A nanobody against the Panacea domain of a SocA-like antitoxin

The surface this nanobody covers is built from helices and adjoining loops, with aromatic side chains beside a polar stretch rich in asparagine, serine and acidic residues. It belongs to an antitoxin SocA-like Panacea domain-containing protein from Lactobacillaceae. Every structure and every effect on binding described here is predicted by computation, not measured.

Target sequence: MFSNDDVLKEYLIENGNQYSDSVKEKIKAYLGGRKAVLGISSEQPKFKAVQLANWFRVNNYFARQFDYNVDPITQMQVVKLLYFAYGRFLVKSKKRLFSSPILHLQYGPVVEEVHQQFRGMVVLDPDKPDKQAFEDYNLVSSDAEINDLLQKIDEDYSDYTASGLSRITHRAGSPWSMTEKGKPIKDQLIFDQFTKTEE

Starting nanobody: EVQLVESGGGLVQPGGSLRLSCVGSGRFNSPFAVGWYRQAPGQEPEFLARISRRGRTKYADSVKGRFTISRDLAKSTVYLQMDYLKPEDTAVYYCNAFLGGFGGNAWGQGTQVTVSS

Predicted complex (target, then binder):
């Protein structure tokens, strides 16, 4: 909902009278420097993470109609594809793809909103996805930039199993490995990681 | 916005061969499948062959063994090689791409194939 910058700004508003003028200037410099270093727009994301998850669900369903080698997509695959899409979008477009936190969980980065939506499910669509999923697919597909991103993510990672994707995200120095268990992975870590791989 | 253009049709004698091409353009993204249909005057359209995003092919029984679908991803082109042509193969041949979502199915304008002795 709020960025890390927004949370820190709210904290300063609530506690600003407790700091000396010197400390306030250092905090302001940190906030300004962070925005300048990241270069990431504060623009609100166009789609919710669940809508983007629904794009992957329907894309998988369509692919399955023509290819017997494509398995029904799993929740863990979707949340990891969204993590890779998020990181790539941060670097290439300088914008956040969705607002949901991405958490350090035992088996890798997990998009919280999507994990909560599909809690208890392993295979998402053994049959046809629901009507809402198709509506979200159509809406997301109408945005050329985001549709191209999700298609490239699908091309790059669709053959990986959930465990294979987890192995990629567990590498030493990864944003996941640098985040305390159960906590949100910071955008700065994701940006820095994907800058190395995208450039 | 997605446009398909067929080519390669024409007049051929029985037993001859033709190779049809289907070129995609515009906001053409990787379709889930590309296929060929034909329609003779006064008849319903007939499915012939399809190739999926991962290269899996399917053929109608009427053309299996005589027709071969293939693709060149670099050129965004799908081919239909038609061998041992018969007068019964005379029809307008259409390319179709299944795009999903709002894009649905994209169709070309068709190319005439005439097999006559």

Residues are numbered sequentially along each chain, not by an antibody scheme. Mutations are always in the nanobody, chiefly in its binding loops CDR1, CDR2 and CDR3. Each mutant is made from, and compared with, the best design so far, called the baseline.

The first mutant is Asn29Tyr + Phe98Ile. Asn29 in CDR1 rests against target Gln151, and Phe98 in CDR3 against target Phe62 and Phe66. The pair is strongly disfavored by the calculation, and no reliable complex emerges. Branched isoleucine may be a poor substitute for a flat ring among aromatic partners, though the larger residue at 29 could also contribute.

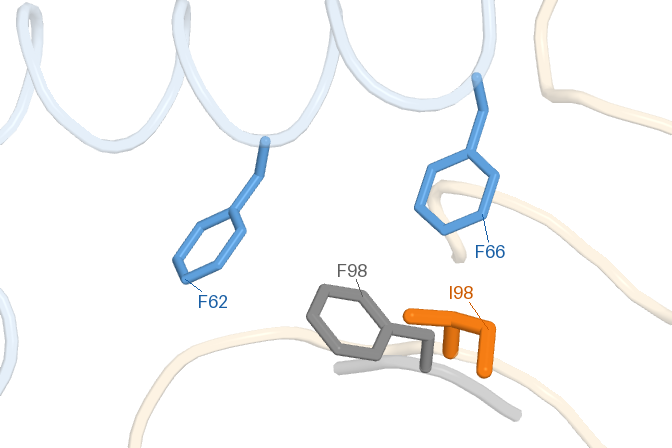
Phe98Ile beside target Phe62 and Phe66, with the old side chain gray, the new one orange and target residues blue. These views use one predicted model apiece and draw its polar contacts as dashes; only those that persist from model to model count as bonds in the text.

Ser30Arg + Phe98Leu changes a CDR1 serine that grazes target Glu155, along with the same CDR3 ring. This mutant is far inferior by the score and has no dependable placement. Leucine preserves hydrophobicity, so if position 98 is responsible, ring shape probably matters too.

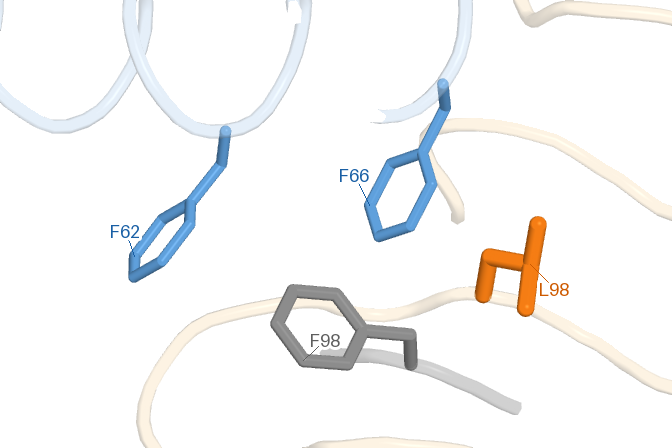
Phe98Leu with target Phe62 and Phe66.

In Phe32Leu + Arg53Lys, the CDR1 phenylalanine lies against target Asn59, Phe62, Ala63 and Phe66, while the CDR2 arginine forms a salt bridge with target Asp154. The modelled interaction gets much weaker, leaving the binding geometry uncertain. Both changes look conservative, but leucine lacks the broad ring face and lysine the forked hydrogen-bonding head of arginine. Either loss could matter.

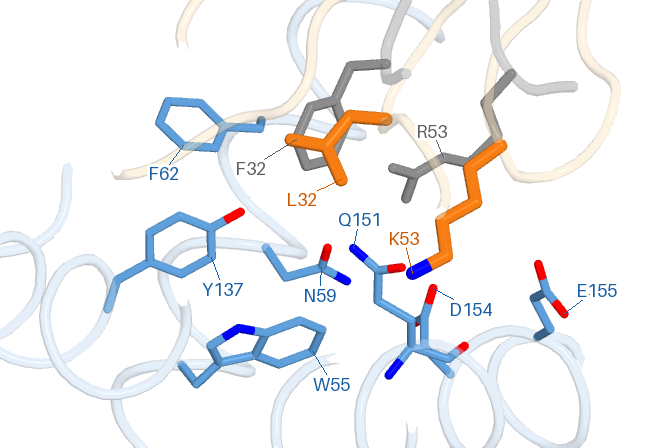
Phe32Leu and Arg53Lys among target residues including Asn59, Phe62 and Asp154.

Arg56Asp + Phe102Ser alters a CDR2 arginine lying along target Asp67 and Tyr68, and a CDR3 phenylalanine that leans on target Asn138 and hydrogen-bonds to it through the backbone. The combination is predicted to diminish binding. Asp56 still touches Tyr68 but brings negative charge close to Asp67, and Ser102 retains only the backbone bond. Repulsion and lost packing are both plausible costs.

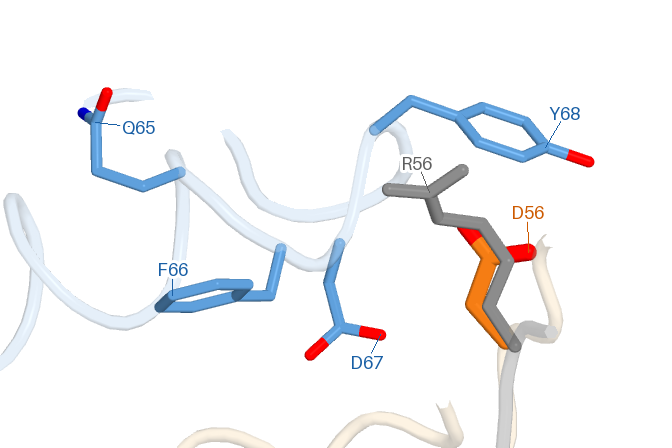
Arg56Asp near target Asp67 and Tyr68.

Arg50Glu + Phe98Lys replaces two neighbors of target Phe66, one in CDR2 and one in CDR3, the latter also touching target Phe62. The calculation heavily disfavors the mutant and cannot place it with confidence. Glutamate and lysine both lack the flat groups of their predecessors, and burying their charges against phenyl rings is probably costly.

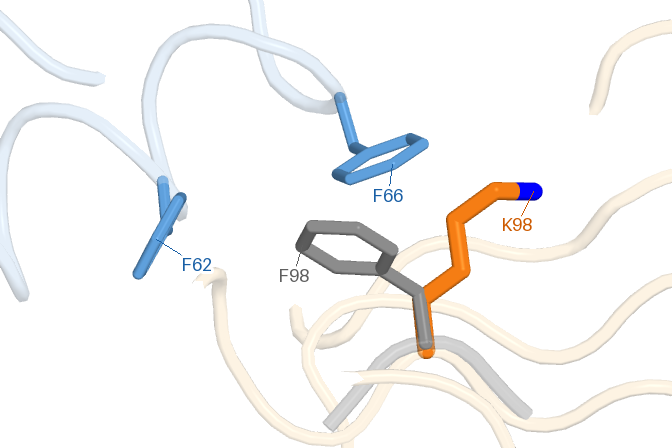
Phe98Lys, overlaid on the baseline pose, with target Phe62 and Phe66.

Ser30Thr + Phe32Tyr + Ser52His + Arg53His spans two loops. Ser30 skims target Glu155, and Phe32 sits in its four-residue contact patch. In CDR2, Ser52 touches target Phe66 and hydrogen-bonds to target Asp67, while Arg53 pairs with target Asp154. A large loss of binding is predicted, with no trustworthy structure. Histidine may crowd position 52 and, being mostly neutral, replace Arg53 poorly, but the four effects cannot be separated.

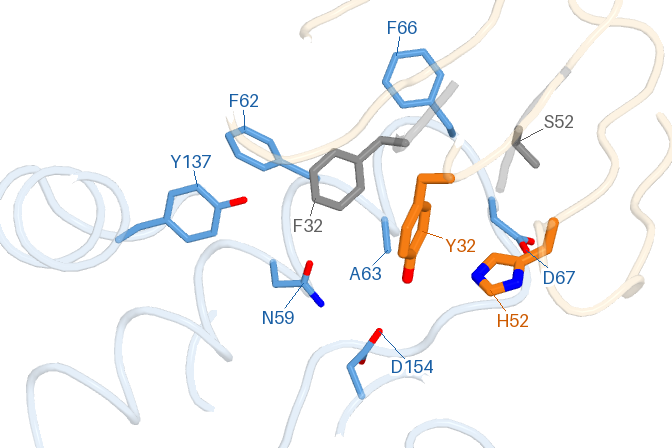
Phe32Tyr and Ser52His near target Asn59, Phe62, Phe66 and Asp67.

Asn29Asp + Phe32His + Gly101Leu + Phe102Tyr changes the contact with target Gln151, the CDR1 ring, a CDR3 glycine brushing target Phe62, Tyr137 and Asn138, and the ring against Asn138. By the score it is greatly inferior, and its orientation is unresolved. A smaller, more polar ring at 32, added acid near an acidic helix and bulk in place of glycine are all possible causes.

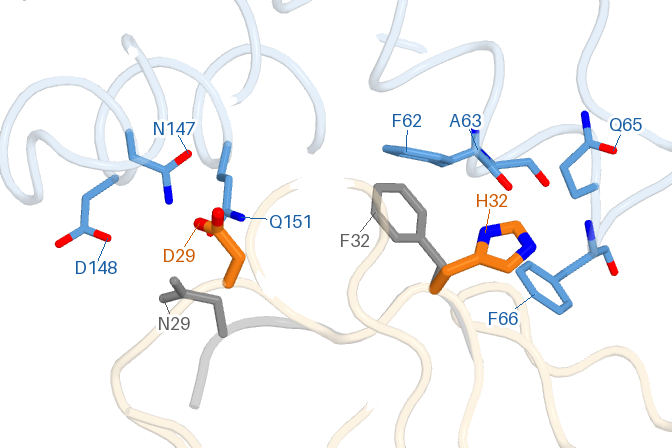
Phe32His and Asn29Asp, overlaid on the baseline pose, near target Phe62, Phe66, Asp148 and Gln151.

Arg56Met + Phe102Asn returns to the residues that meet target Asp67 and Tyr68 on one side and target Asn138 on the other. The modelled interaction gets stronger, and this mutant becomes the baseline. Met56 preserves both contacts, suggesting that a long side chain can serve without a positive charge. Asn102 keeps the packing and backbone bond and adds another hydrogen bond to Asn138, as suits an amide facing an amide.

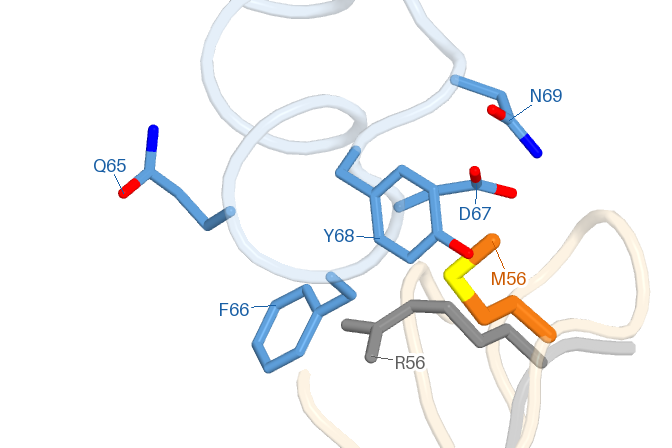
Arg56Met beside target Asp67, Tyr68 and Asn69.

Met56Ser + Phe98Gly shortens the new methionine on target Asp67 and Tyr68 and removes the ring from target Phe62 and Phe66. The result is far inferior by the score, with no settled binding mode. Stripping contact surface from two sites is the likely cause, and every mutant so far that loses Phe98 has fared similarly.

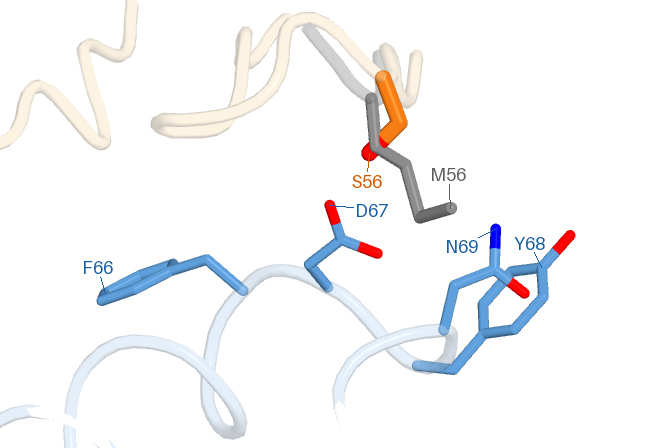
Met56Ser, overlaid on the baseline pose, with target Asp67 and Tyr68.

Next comes Asn29Arg + Ser30Tyr + Phe32Tyr + Asn105Glu. In this baseline Asn29 only grazes target Asn147 and Gln151, and Ser30 grazes Gln151. Phe32 holds its usual patch, and Asn105 in CDR3 has no persistent partner. The set is predicted to boost binding and is carried forward. Arg29 forms a salt bridge with target Asp148, and Tyr30 settles against Gln151, to which nanobody Arg53 now hydrogen-bonds. Tyr32 retains the ring contacts and adds hydrogen bonds to target Asn59 and Tyr137, while Glu105 makes no steady contact. The gain probably comes from CDR1, though no single mutation can claim it. Tyr32 is evidently tolerated, which shifts suspicion in its earlier appearance toward the accompanying mutations.

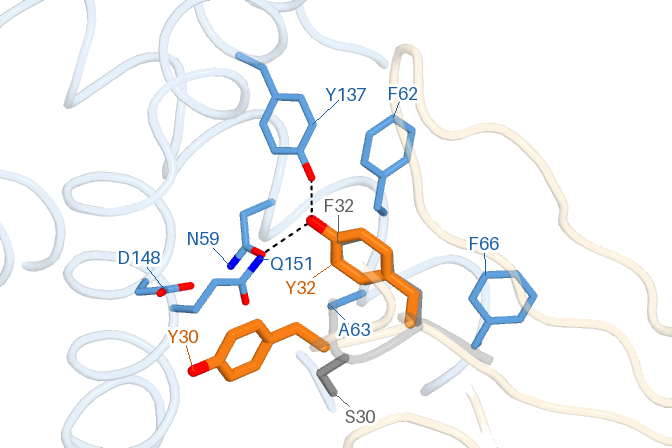
Phe32Tyr and Ser30Tyr with target Asn59, Phe62, Phe66, Tyr137 and Gln151.

Tyr30Ser + Met56Arg restores two starting residues, replacing the tyrosine on target Gln151 and the methionine that now touches target Asp67, Tyr68 and Asn69. The calculation disfavors the reversion. Ser30 has no lasting contact, Arg56 meets only Asp67 and Tyr68, and nanobody Arg53 loses its bond to Gln151. Tyr30 may therefore help organize the contacts around that glutamine, although position 56 could share the cost.

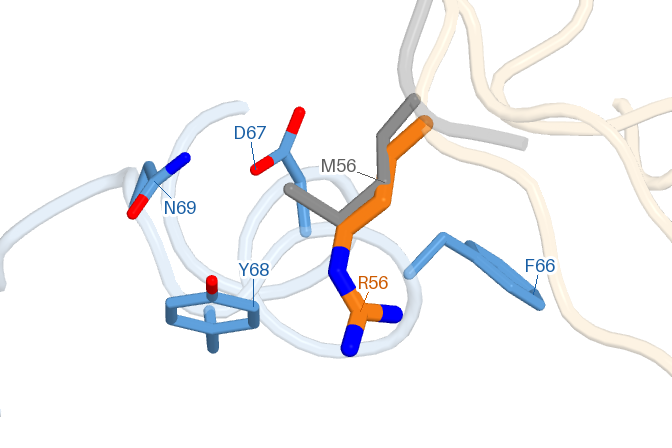
Met56Arg near target Asp67, Tyr68 and Asn69.

Tyr30Gly + Tyr32Arg exchanges both CDR1 tyrosines, one resting on target Gln151, the other bonded to target Asn59 and Tyr137 and set against Phe62, Ala63 and Phe66. Predicted binding diminishes sharply, and no convincing complex forms. Glycine offers no side chain, and arginine probably fits poorly in a largely nonpolar site.

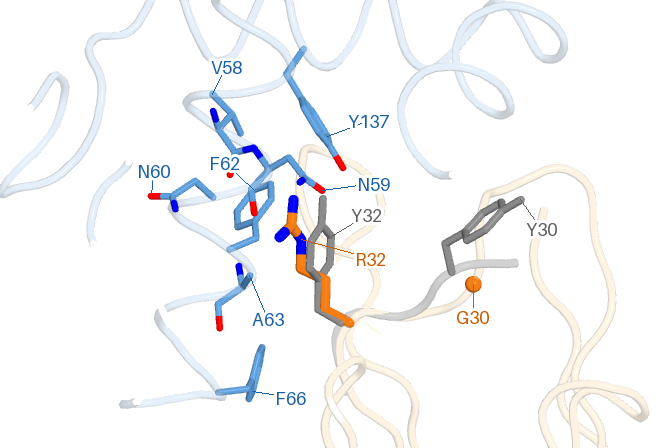
Tyr32Arg and Tyr30Gly, overlaid on the baseline pose, near target Asn59, Phe62, Phe66 and Tyr137.

Tyr30Asp + Tyr32Arg replaces the same two rings, with the same contacts at stake. The modelled interaction again becomes much weaker and its geometry unreliable. Because the mutant with Ser30 still has a defined complex, the shared Arg32 is the likelier cause, though aspartate may also be unwelcome near the target's acidic helix.

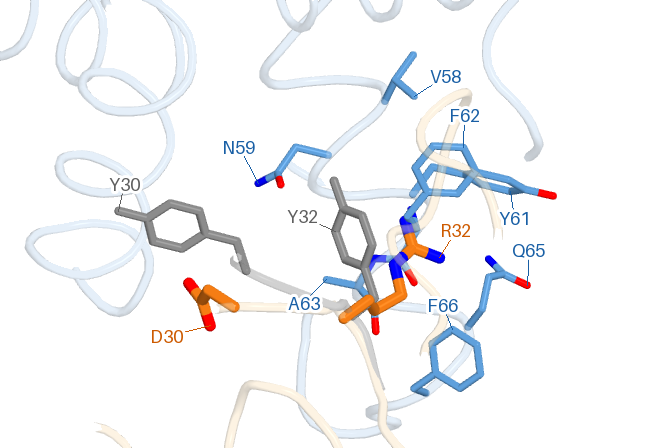
Tyr32Arg and Tyr30Asp, overlaid on the baseline pose, near target Asn59, Phe62 and Phe66.

Tyr32Asn + Arg54Lys + Phe98Ile + Gly100Leu involves all three loops. Tyr32 holds the contacts just described, and Arg54 touches target Val70, hydrogen-bonds to Ser158 and pairs with Asp159. Phe98 meets target Phe66, and Gly100 brushes target Phe62 and Tyr137. The mutant is strongly disfavored by the calculation, which finds no secure arrangement. Losing both rings around Phe66 could suffice, so little can be concluded about Lys54 or Leu100.

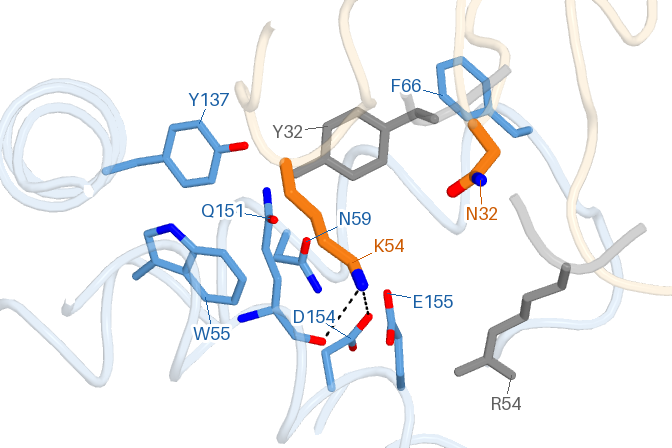
Tyr32Asn and Arg54Lys among target residues including Asn59, Phe66, Tyr137 and Asp154.

Pro31Ala + Gly103Phe changes a CDR1 and a CDR3 residue, neither in steady contact with the target. This mutant is superior by the score and becomes the baseline. Phe103 lies against target Ser141, and nanobody Arg27 gains a hydrogen bond to that serine's backbone. Ala31 stays out of contact. The new ring probably extends the covered surface, while removing proline may let CDR1 adjust.

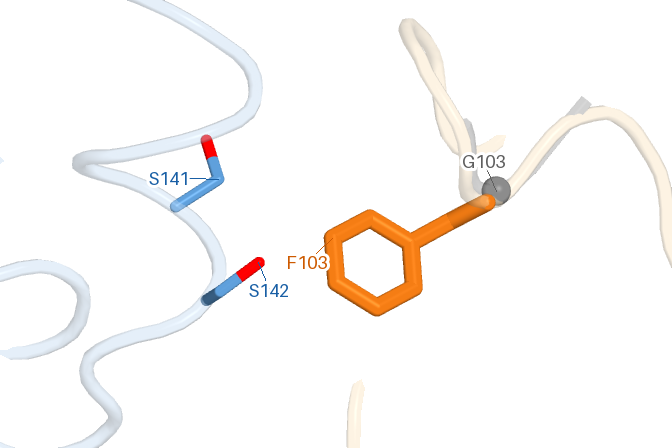
Gly103Phe beside target Ser141 and Ser142.

Arg27Tyr + Gly101Asp replaces the CDR1 arginine bonded to target Ser141 and the glycine skimming target Phe62, Tyr137 and Asn138. The pair is predicted to diminish binding greatly. The nanobody shifts on the target: Tyr27 merely grazes target Ala144 and Asn147, Asp101 presses against Phe62, and nanobody Tyr30 loses a contact with target Asp148. The missing hydrogen bond and a carboxylate against a phenyl ring are both likely penalties.

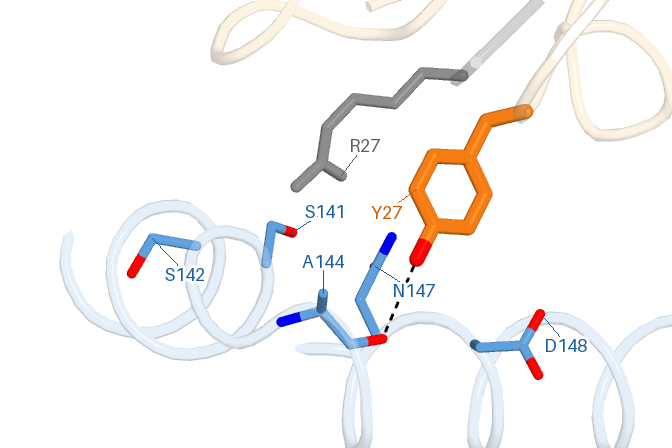
Arg27Tyr near target Ser141, Ala144 and Asn147.

Leu99Asp + Gly100Leu alters adjacent CDR3 residues that lightly touch target Tyr137, with the glycine also near target Phe62. The modelled interaction gets far weaker, and no credible placement remains. Such slight contacts do not explain so large an effect, though the loop may need glycine's small size or flexibility.

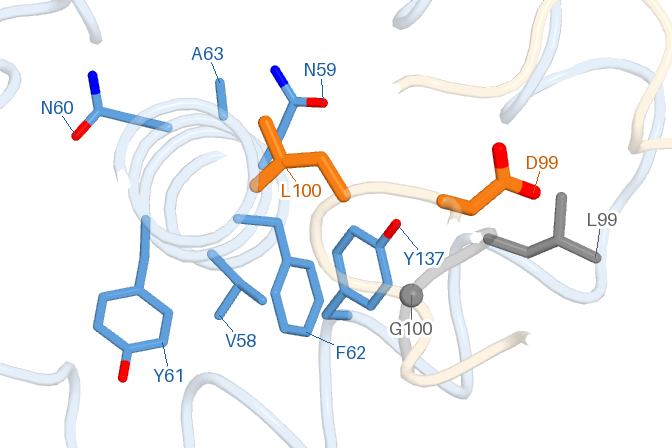
Gly100Leu and Leu99Asp, overlaid on the baseline pose, near target Phe62 and Tyr137.

The best design overall carries Asn29Arg + Ser30Tyr + Pro31Ala + Phe32Tyr + Arg56Met + Phe102Asn + Gly103Phe + Asn105Glu. It is far superior to the start by the score, and its interface is predicted with confidence.

Final nanobody: EVQLVESGGGLVQPGGSLRLSCVGSGRFRYAYAVGWYRQAPGQEPEFLARISRRGMTKYADSVKGRFTISRDLAKSTVYLQMDYLKPEDTAVYYCNAFLGGNFGEAWGQGTQVTVSS

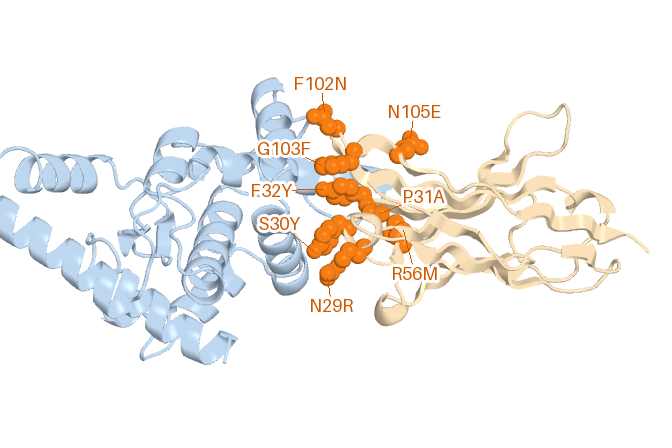
The whole final complex, with the target pale blue, the nanobody pale orange and side chains that differ from the start as orange spheres.

The predictions favor an aromatic core against target Phe62 and Phe66. Nanobody Phe98 and Tyr32 supply it, the tyrosine also hydrogen-bonding to target Asn59 and Tyr137, with nanobody Ala33, Arg50 and Ser52 closing around Phe66. On the polar side, they favor Tyr30 against target Asp148 and Gln151, and Arg53 bonded to target Asn59, Gln151 and Asp154. Nanobody Arg29 is retained, but its salt bridge does not persist in the final model.

At the edges, the favored design has small, polar Ser52 bonded to target Asp67, Arg54 reaching Val70 and Ser158, and long, neutral Met56 along Asp67 and Tyr68. It presents the Asn102 amide to target Asn138, and Phe103 and Arg27 to target Ser141. The calculations argue against nonaromatic residues or histidine in the core, acids beside target Asp67 or Phe62, and side chains in place of nanobody Gly100 and Gly101. Since every mutation is tested in combination, these preferences remain inferences, firmest where several mutants agree, as at positions 32 and 98.